# A nanobody against a helix-turn-helix regulator

A phenylalanine on a helix sits at the centre of this site on a helix-turn-helix transcriptional regulator from Paenibacillaceae. The binder is a nanobody. All structures and binding outcomes here are predictions, unsupported by any measurement.

Target: MLGHVLIPENIGSTGSPDALTHAEREVLQLLAKEKTNKEIALELAISQRTVEYHLASINQKLGVKTRIGAIVKGFELGLLF

Starting nanobody: QVQLQESGGGLVQAGGSLRLSCAASGNTSSIDIMGWYRQAPGKEREFVAAILRSGTALYADSVKGRFTISRDNAKNTVYLQMNSLKPEDTAVYYCASGVRQYWGQGTQVTVSS

Predicted starting complex, target first:
Amino acid sequence: MLGHVLIPENIGSTGSPDALTHAEREVLQLLAKEKTNKEIALELAISQRTVEYHLASINQKLGVKTRIGAIVKGFELGLLF
Amino acid sequence: QVQLQESGGGLVQAGGSLRLSCAASGNTSSIDIMGWYRQAPGKEREFVAAILRSGTALYADSVKGRFTISRDNAKNTVYLQMNSLKPEDTAVYYCASGVRQYWGQGTQVTVSS
Repeated sequence: MLGHVLIPENIGSTGSPDALTHAEREVLQLLAKEKTNKEIALELAISQRTVEYHLASINQKLGVKTRIGAIVKGFELGLLF
Repeated sequence: QVQLQESGGGLVQAGGSLRLSCAASGNTSSIDIMGWYRQAPGKEREFVAAILRSGTALYADSVKGRFTISRDNAKNTVYLQMNSLKPEDTAVYYCASGVRQYWGQGTQVTVSS
């Protein structure tokens, strides 16, 4: 069902090459649950520095500059629902 | 498993107001994010508003200043207060929950000019 986020093709129908990686999607989902970088790092068993790298990549790919902007864009693109 | 039920839709004149409700049932203890999407005939579903576990409200640009999302955690219910309605707000409004995308069946909102 569409609510199972199985429609990445509908997202980026313009053919954008900036699709999020699996790791970046995991980080974005935890960000929307309001986890801190430390909590994200612990949950994914990675370093906080790696979380920061993923967040920077998410921001670049989504064209946003803030955590809230990334979350809003994630909802708009159907990455969070 | 979470089930979502929307209510409160209807026919309203432009400039009017409606309040939508979405009641969650089932395994609701894990619900942290709730929100609304809408789909007009022949168009793709678009984001409207979301409310995070903390109560932080997020909105699409097209509805900022006119719509307010709120949450009653005791009732596992989210609300969308829609003011200053325009004909372009006409759509089926869907409630959604969680990042795993539980969806309701939708409630029709029709705004006549």

Numbering runs sequentially along each chain, not by an antibody scheme. That central target residue is Phe75, flanked by loop residue Glu34, terminal Phe81 and a helical patch of Ile68, Ile71 and Val72. Each design makes replacements in the current lead, initially the starting nanobody.

## The CDR loops around target Glu34 and Phe81

Problem 1. CDR2's Ser54 hydrogen-bonds to target Glu34. In CDR3, Val99 touches target Gln29, while Ala96 and Gln101 touch target Phe81, Gln101 also bonding to its backbone. What do S54R, A96F, V99P and Q101E do?

Solution. This is a better predicted binder and becomes the current lead. Phe96 reaches both target phenylalanines, and binder Thr56 gains a hydrogen bond to target Glu34, although the side-chain bonds from positions 54 and 101 disappear. Added aromatic packing may help, but no replacement is isolated.

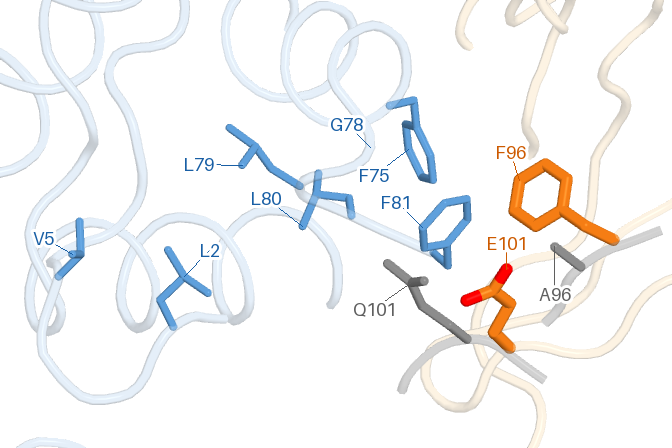
Q101E and A96F near target Phe75 and Phe81, with old side chains gray, new ones orange and target residues blue. These views use one predicted model apiece and draw its polar contacts as dashes; a bond that most other predictions lack is treated as absent in the text.

Problem 2. In CDR1, Asp32 grazes target Lys33 and Ile33 rests against target Phe75. How do D32K and I33F fare?

Solution. The design is predicted to bind more weakly. Binder Lys32 meets target Lys33, and Phe33 adds target Ala32 and Phe81. Neighbouring positive charges might offset the extra packing.

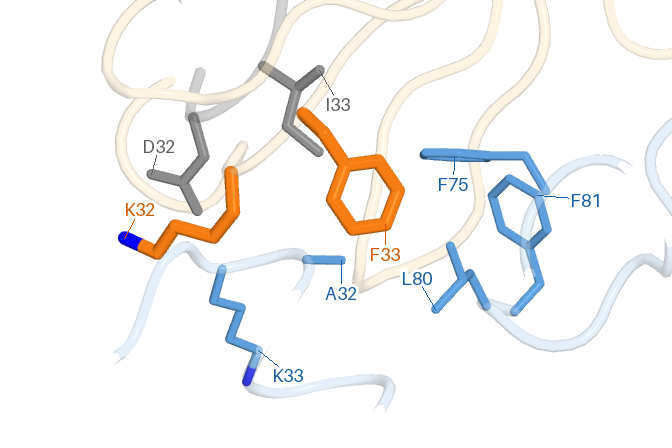
I33F and D32K near target Ala32, Lys33 and Phe75.

Problem 3. In CDR2, Leu52 touches target Ala32 and Glu34, the Arg53 and Arg54 backbones bond to that glutamate, and Tyr59 skims target Val72. What follows from L52V, R53K, R54M and Y59M?

Solution. A large predicted loss results. Both backbone bonds vanish and Val52 falls short of target Ala32, suggesting a loosened loop.

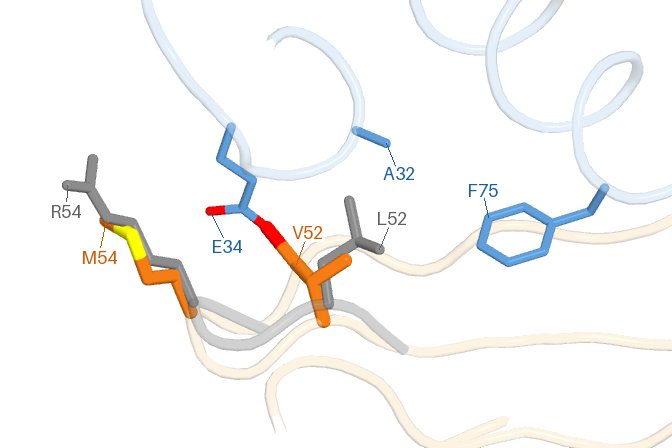
L52V and R54M near target Ala32 and Glu34.

## The helical face and its edges

Problem 4. Binder Leu58 contacts target Ile68, Ile71, Val72 and Phe75, while Phe96 spans both target phenylalanines. What about L58Y with F96K?

Solution. This is a much poorer predicted binder. The nanobody shifts, Tyr58 misses target Ile68 and Val72, and Lys96 leaves target Phe75, though it bonds to the Phe81 backbone. Reduced nonpolar packing is a likely cause.

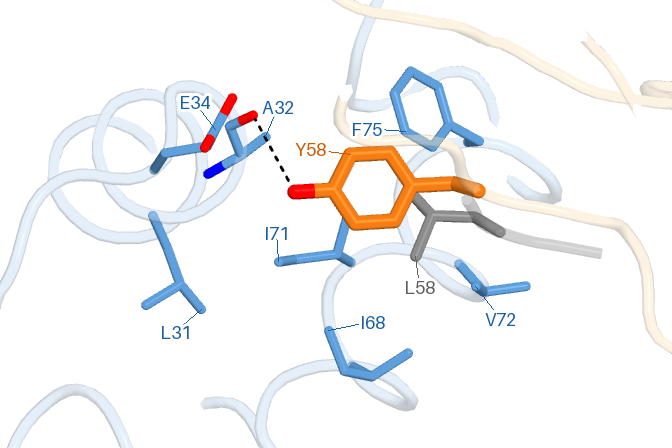
L58Y beside target Ile68, Ile71, Val72 and Phe75.

Problem 5. Binder Asp32 lies at the rim, Arg54 and Thr56 bond to target Glu34, and Phe96 meets both target rings. How does D32F, R54S, T56G and F96A compare?

Solution. Predicted binding is far weaker. Ser54 regains its side-chain bond, but Phe32 and Gly56 make no lasting contact, and Ala96 cannot reach target Phe75. Trimming positions 56 and 96 plausibly removes useful support.

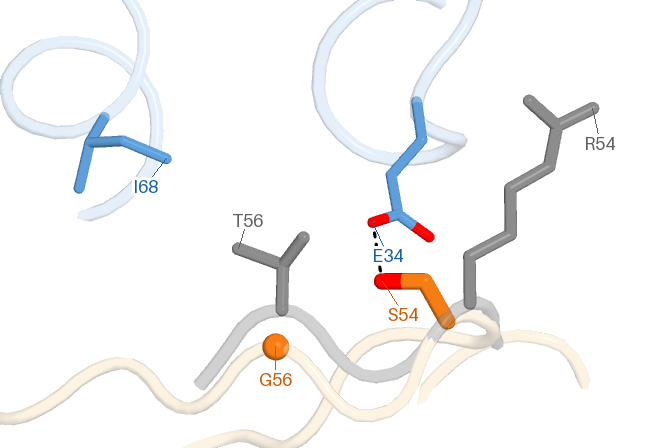
R54S and T56G near target Glu34 and Ile68.

Problem 6. Binder Thr56 bonds to target Glu34, and Pro99 brushes target Lys33 and Phe81. What do T56N and P99D bring?

Solution. They bring a large predicted loss. Asn56 keeps the bond, but framework Tyr37 and Trp103 lose their packing against target Phe81. Removing the rigid proline may unsettle CDR3 and its neighbours.

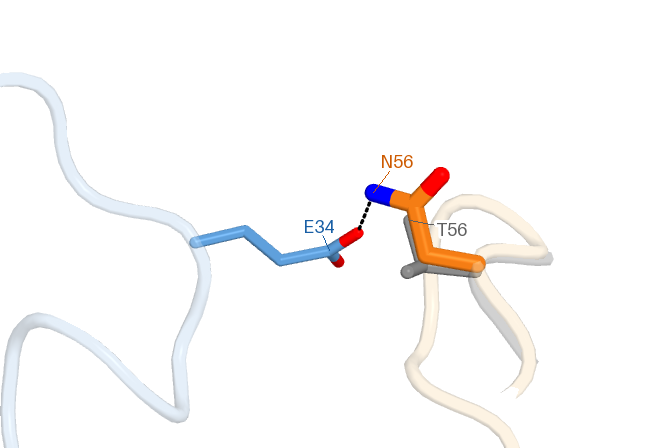
T56N beside target Glu34, with the old binder laid onto the new pose.

Problem 7. Binder Asp32 grazes target Lys33, Arg53 bonds to target Glu34, and Leu58 and Phe96 both touch target Phe75. What happens with D32Y, R53K, L58R and F96Y?

Solution. The design is predicted to bind far more weakly. It cannot be placed reliably, so its contacts are unknown. Arginine's charge facing the nonpolar helical patch is one suspect.

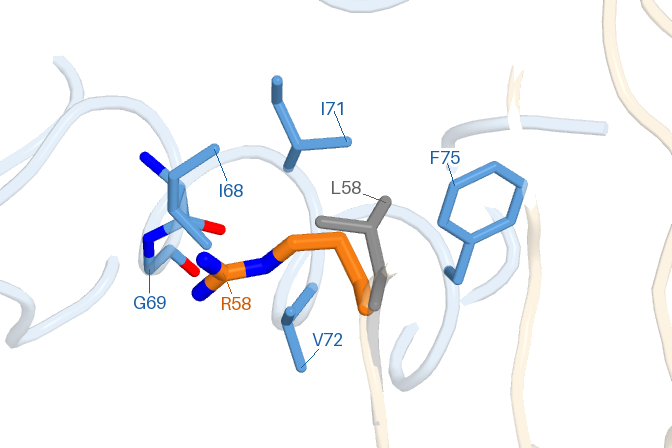
L58R near target Ile68, Val72 and Phe75, with the variant laid onto the earlier pose.

Problem 8. Binder Arg54 holds target Glu34, Leu58 covers the helical patch, and Phe96 and Glu101 contact target Phe81. Where do R54S, L58F, F96A and E101Q lead?

Solution. A poorer predicted binder emerges. In a shifted pose, Phe58 misses target Ile68 and Val72, as tyrosine did, and Ala96 loses steady contact. A ring may fit position 58 badly, but the three reversions cloud that inference.

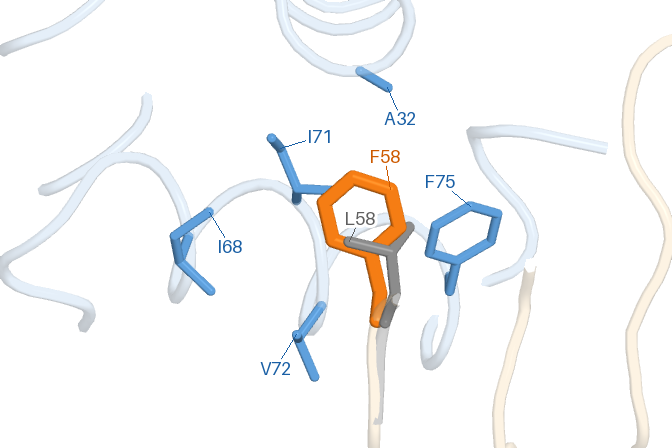
L58F near target Ile71 and Phe75, with the old binder laid onto the new pose.

## The rim and the nonpolar core

Problem 9. Binder Ile33 touches target Phe75 and Glu101 touches target Phe81. Arg53 bonds to target Glu34, which Gly55 skims. What do I33V, R53M, G55R and E101F do?

Solution. Predicted binding weakens. Met53 keeps the backbone bond, but Val33 scarcely reaches target Phe75, and binder Phe96 and Trp103 lose target Phe81. Thinner packing around the rings may be responsible.

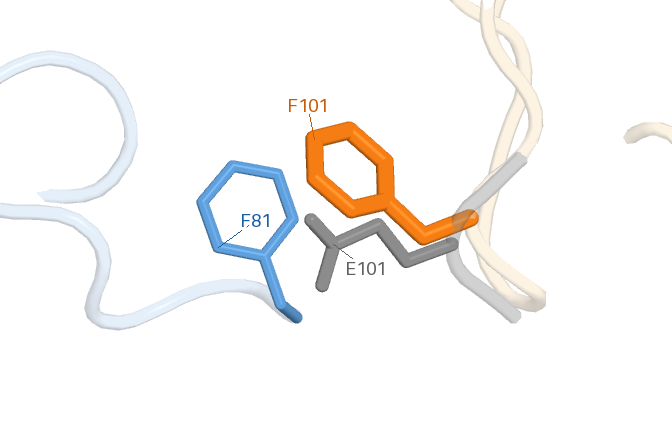
E101F beside target Phe81.

Problem 10. Binder Leu58 covers the helical patch, and CDR3's Gly98 brushes target Phe81. How do L58G and G98K fare?

Solution. The predicted loss is large. Gly58 only grazes target Ile68, the pose moves, and binder Tyr37 loses its bond to the target Phe75 backbone. Glycine probably leaves the patch uncovered.

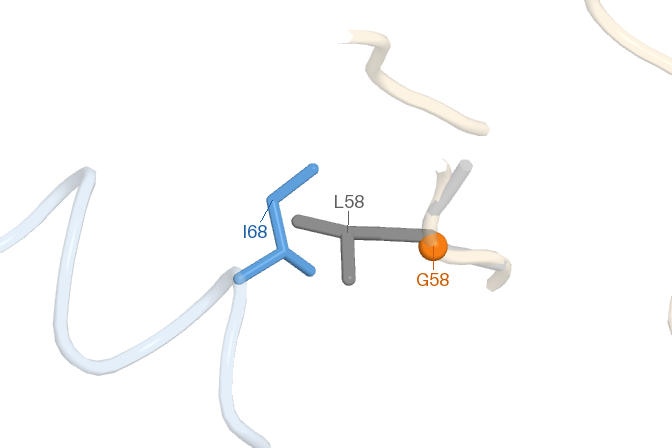
L58G near target Ile68, with the old binder laid onto the new pose.

Problem 11. Binder Arg54 lies against and bonds to target Glu34, while Glu101 touches target Phe81. What about R54H with E101F?

Solution. The pair makes a far poorer predicted binder. Contacts are unchanged and do not explain why.

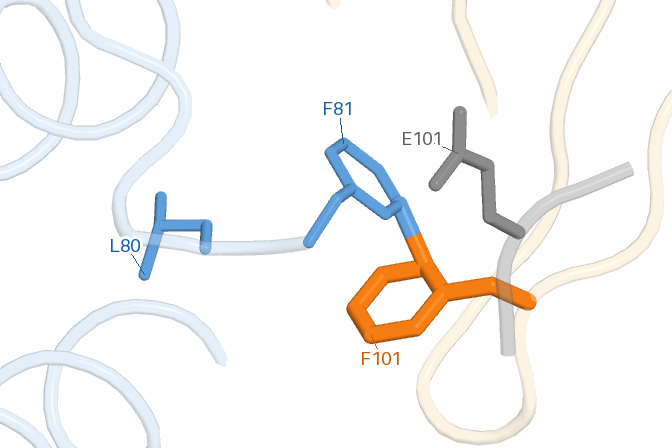
E101F near target Leu80 and Phe81.

Problem 12. Binder Thr56 bonds to target Glu34, and Gly98 skims target Phe81. What follows from T56S and G98T?

Solution. This is a predicted loss, although Ser56 keeps the bond and Thr98 settles against target Phe81. The contacts offer no reason; perhaps the methyl group at 56 or glycine's flexibility at 98 matters.

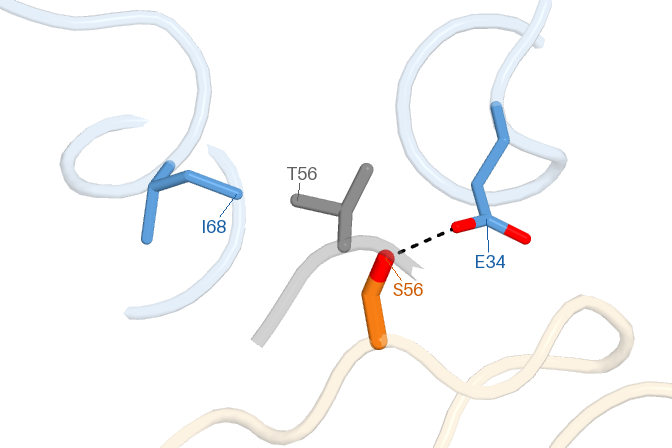
T56S near target Glu34 and Ile68.

Problem 13. Binder Gly55 grazes target Glu34. Gly98 and Pro99 lightly touch target Phe81, against which Glu101 rests. What happens with G55Y, G98I, P99K and E101M?

Solution. Much weaker binding is predicted, with no dependable placement on the target. Replacing two glycines and a proline could disturb the loop shapes.

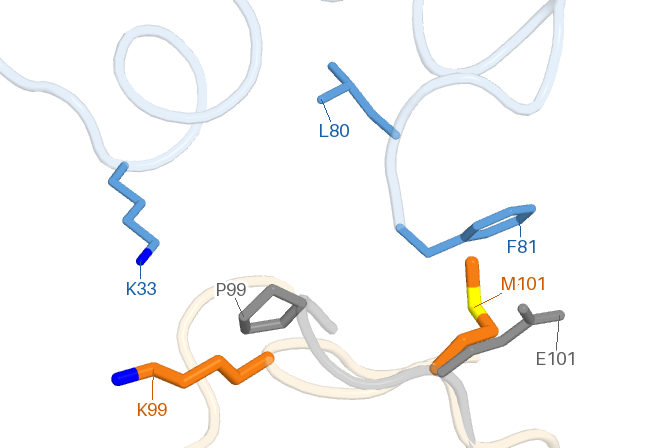
E101M and P99K near target Lys33 and Phe81, with the variant laid onto the earlier pose.

## Either side of target Phe75

Problem 14. Binder Arg54 engages target Glu34, and Leu58 touches target Ile68, Ile71, Val72 and Phe75. What do R54K and L58V bring?

Solution. The design is predicted to bind more tightly and becomes the current lead. Both positions keep their contacts, leaving the gain unexplained. Valine may suit a space that rings overfill and glycine leaves empty, but Lys54 could also contribute.

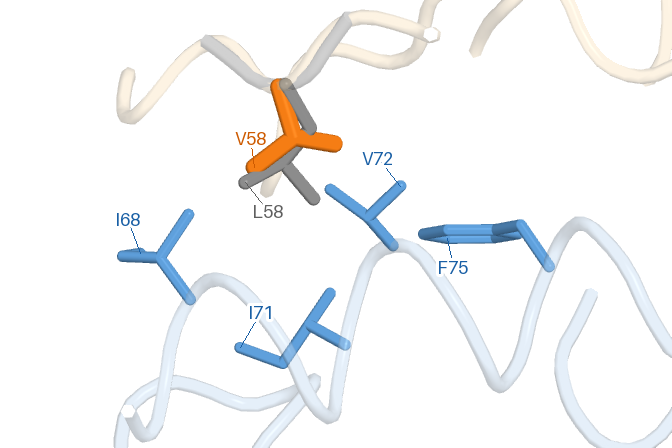
L58V beside target Ile68, Ile71, Val72 and Phe75.

Problem 15. Binder Asp32 brushes target Lys33, and Ile33 rests against target Phe75. How do D32N and I33R fare?

Solution. They give a predicted gain, and this design becomes the current lead. Arg33 keeps the packing and adds a hydrogen bond to the target Phe81 backbone, while Asn32 stays peripheral. The new bond may help, as may removing aspartate's charge.

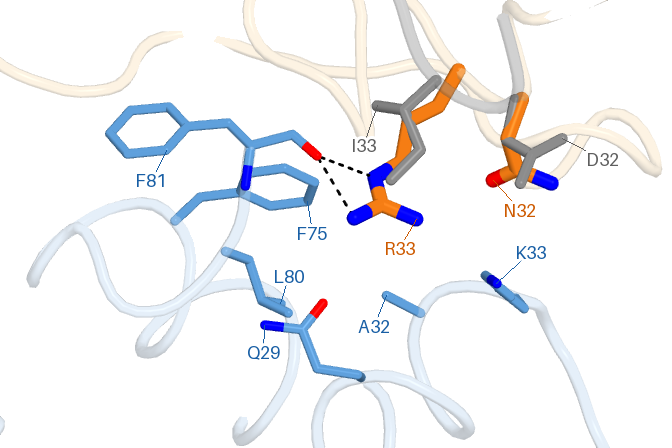
I33R and D32N near target Lys33, Phe75 and Phe81.

Problem 16. Binder Arg33 links target Phe75 and Phe81, and Glu101 touches the latter. What do R33S and E101R do?

Solution. Predicted binding is about the same, so the current lead stays. Ser33 and Arg101 preserve those contacts, binder Asn32 gains a bond to the target Ala32 backbone, and framework Phe47 loses target Val72. These changes may balance out.

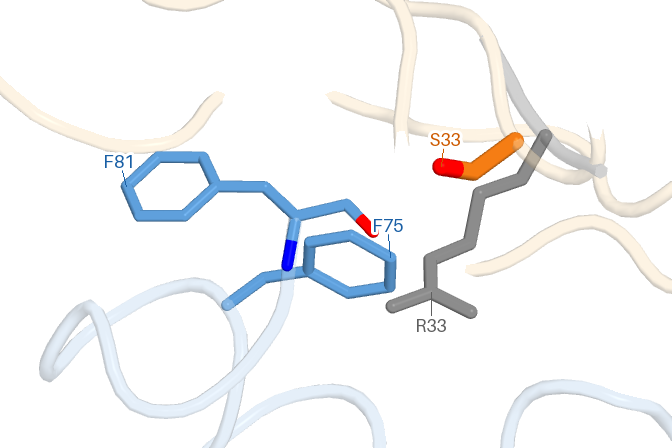
R33S near target Phe75 and Phe81, with the old binder laid onto the new pose.

## The whole interface

Design 15 is the best overall and a far better predicted binder than the start. It carries D32N, I33R, S54K, L58V, A96F, V99P and Q101E, and its interface is confidently modelled.

Final nanobody: QVQLQESGGGLVQAGGSLRLSCAASGNTSSINRMGWYRQAPGKEREFVAAILRKGTAVYADSVKGRFTISRDNAKNTVYLQMNSLKPEDTAVYYCFSGPREYWGQGTQVTVSS

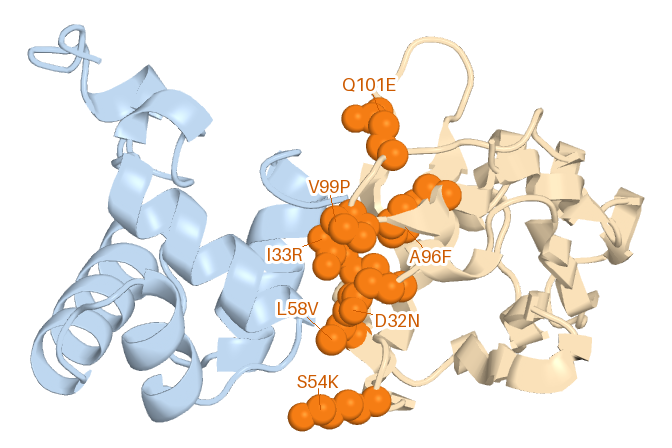
The final complex, with the target pale blue, the binder pale orange and side chains that differ from the start as orange spheres.

Because replacements always came in groups, single-position preferences remain inferences. The predictions favor surrounding target Phe75 and Phe81 with aromatic side chains: Phe96 and framework Tyr37, Phe47 and Trp103, supported by nonpolar Ala50 and Leu52. Binder position 33 suits a residue that both packs and bonds to the target backbone, as arginine does and serine does alongside Arg101.

At target Glu34, they favor backbone bonds from binder positions 53 and 54, with lysine or arginine at 54 and threonine at 56. The helical patch suits a branched aliphatic side chain at binder position 58, either valine or leucine.

The predictions disfavor designs with a ring, a charge or glycine at 58, a small or charged residue at 96, or phenylalanine at 101, and those that replace the binder's Gly55, Gly98 or Pro99.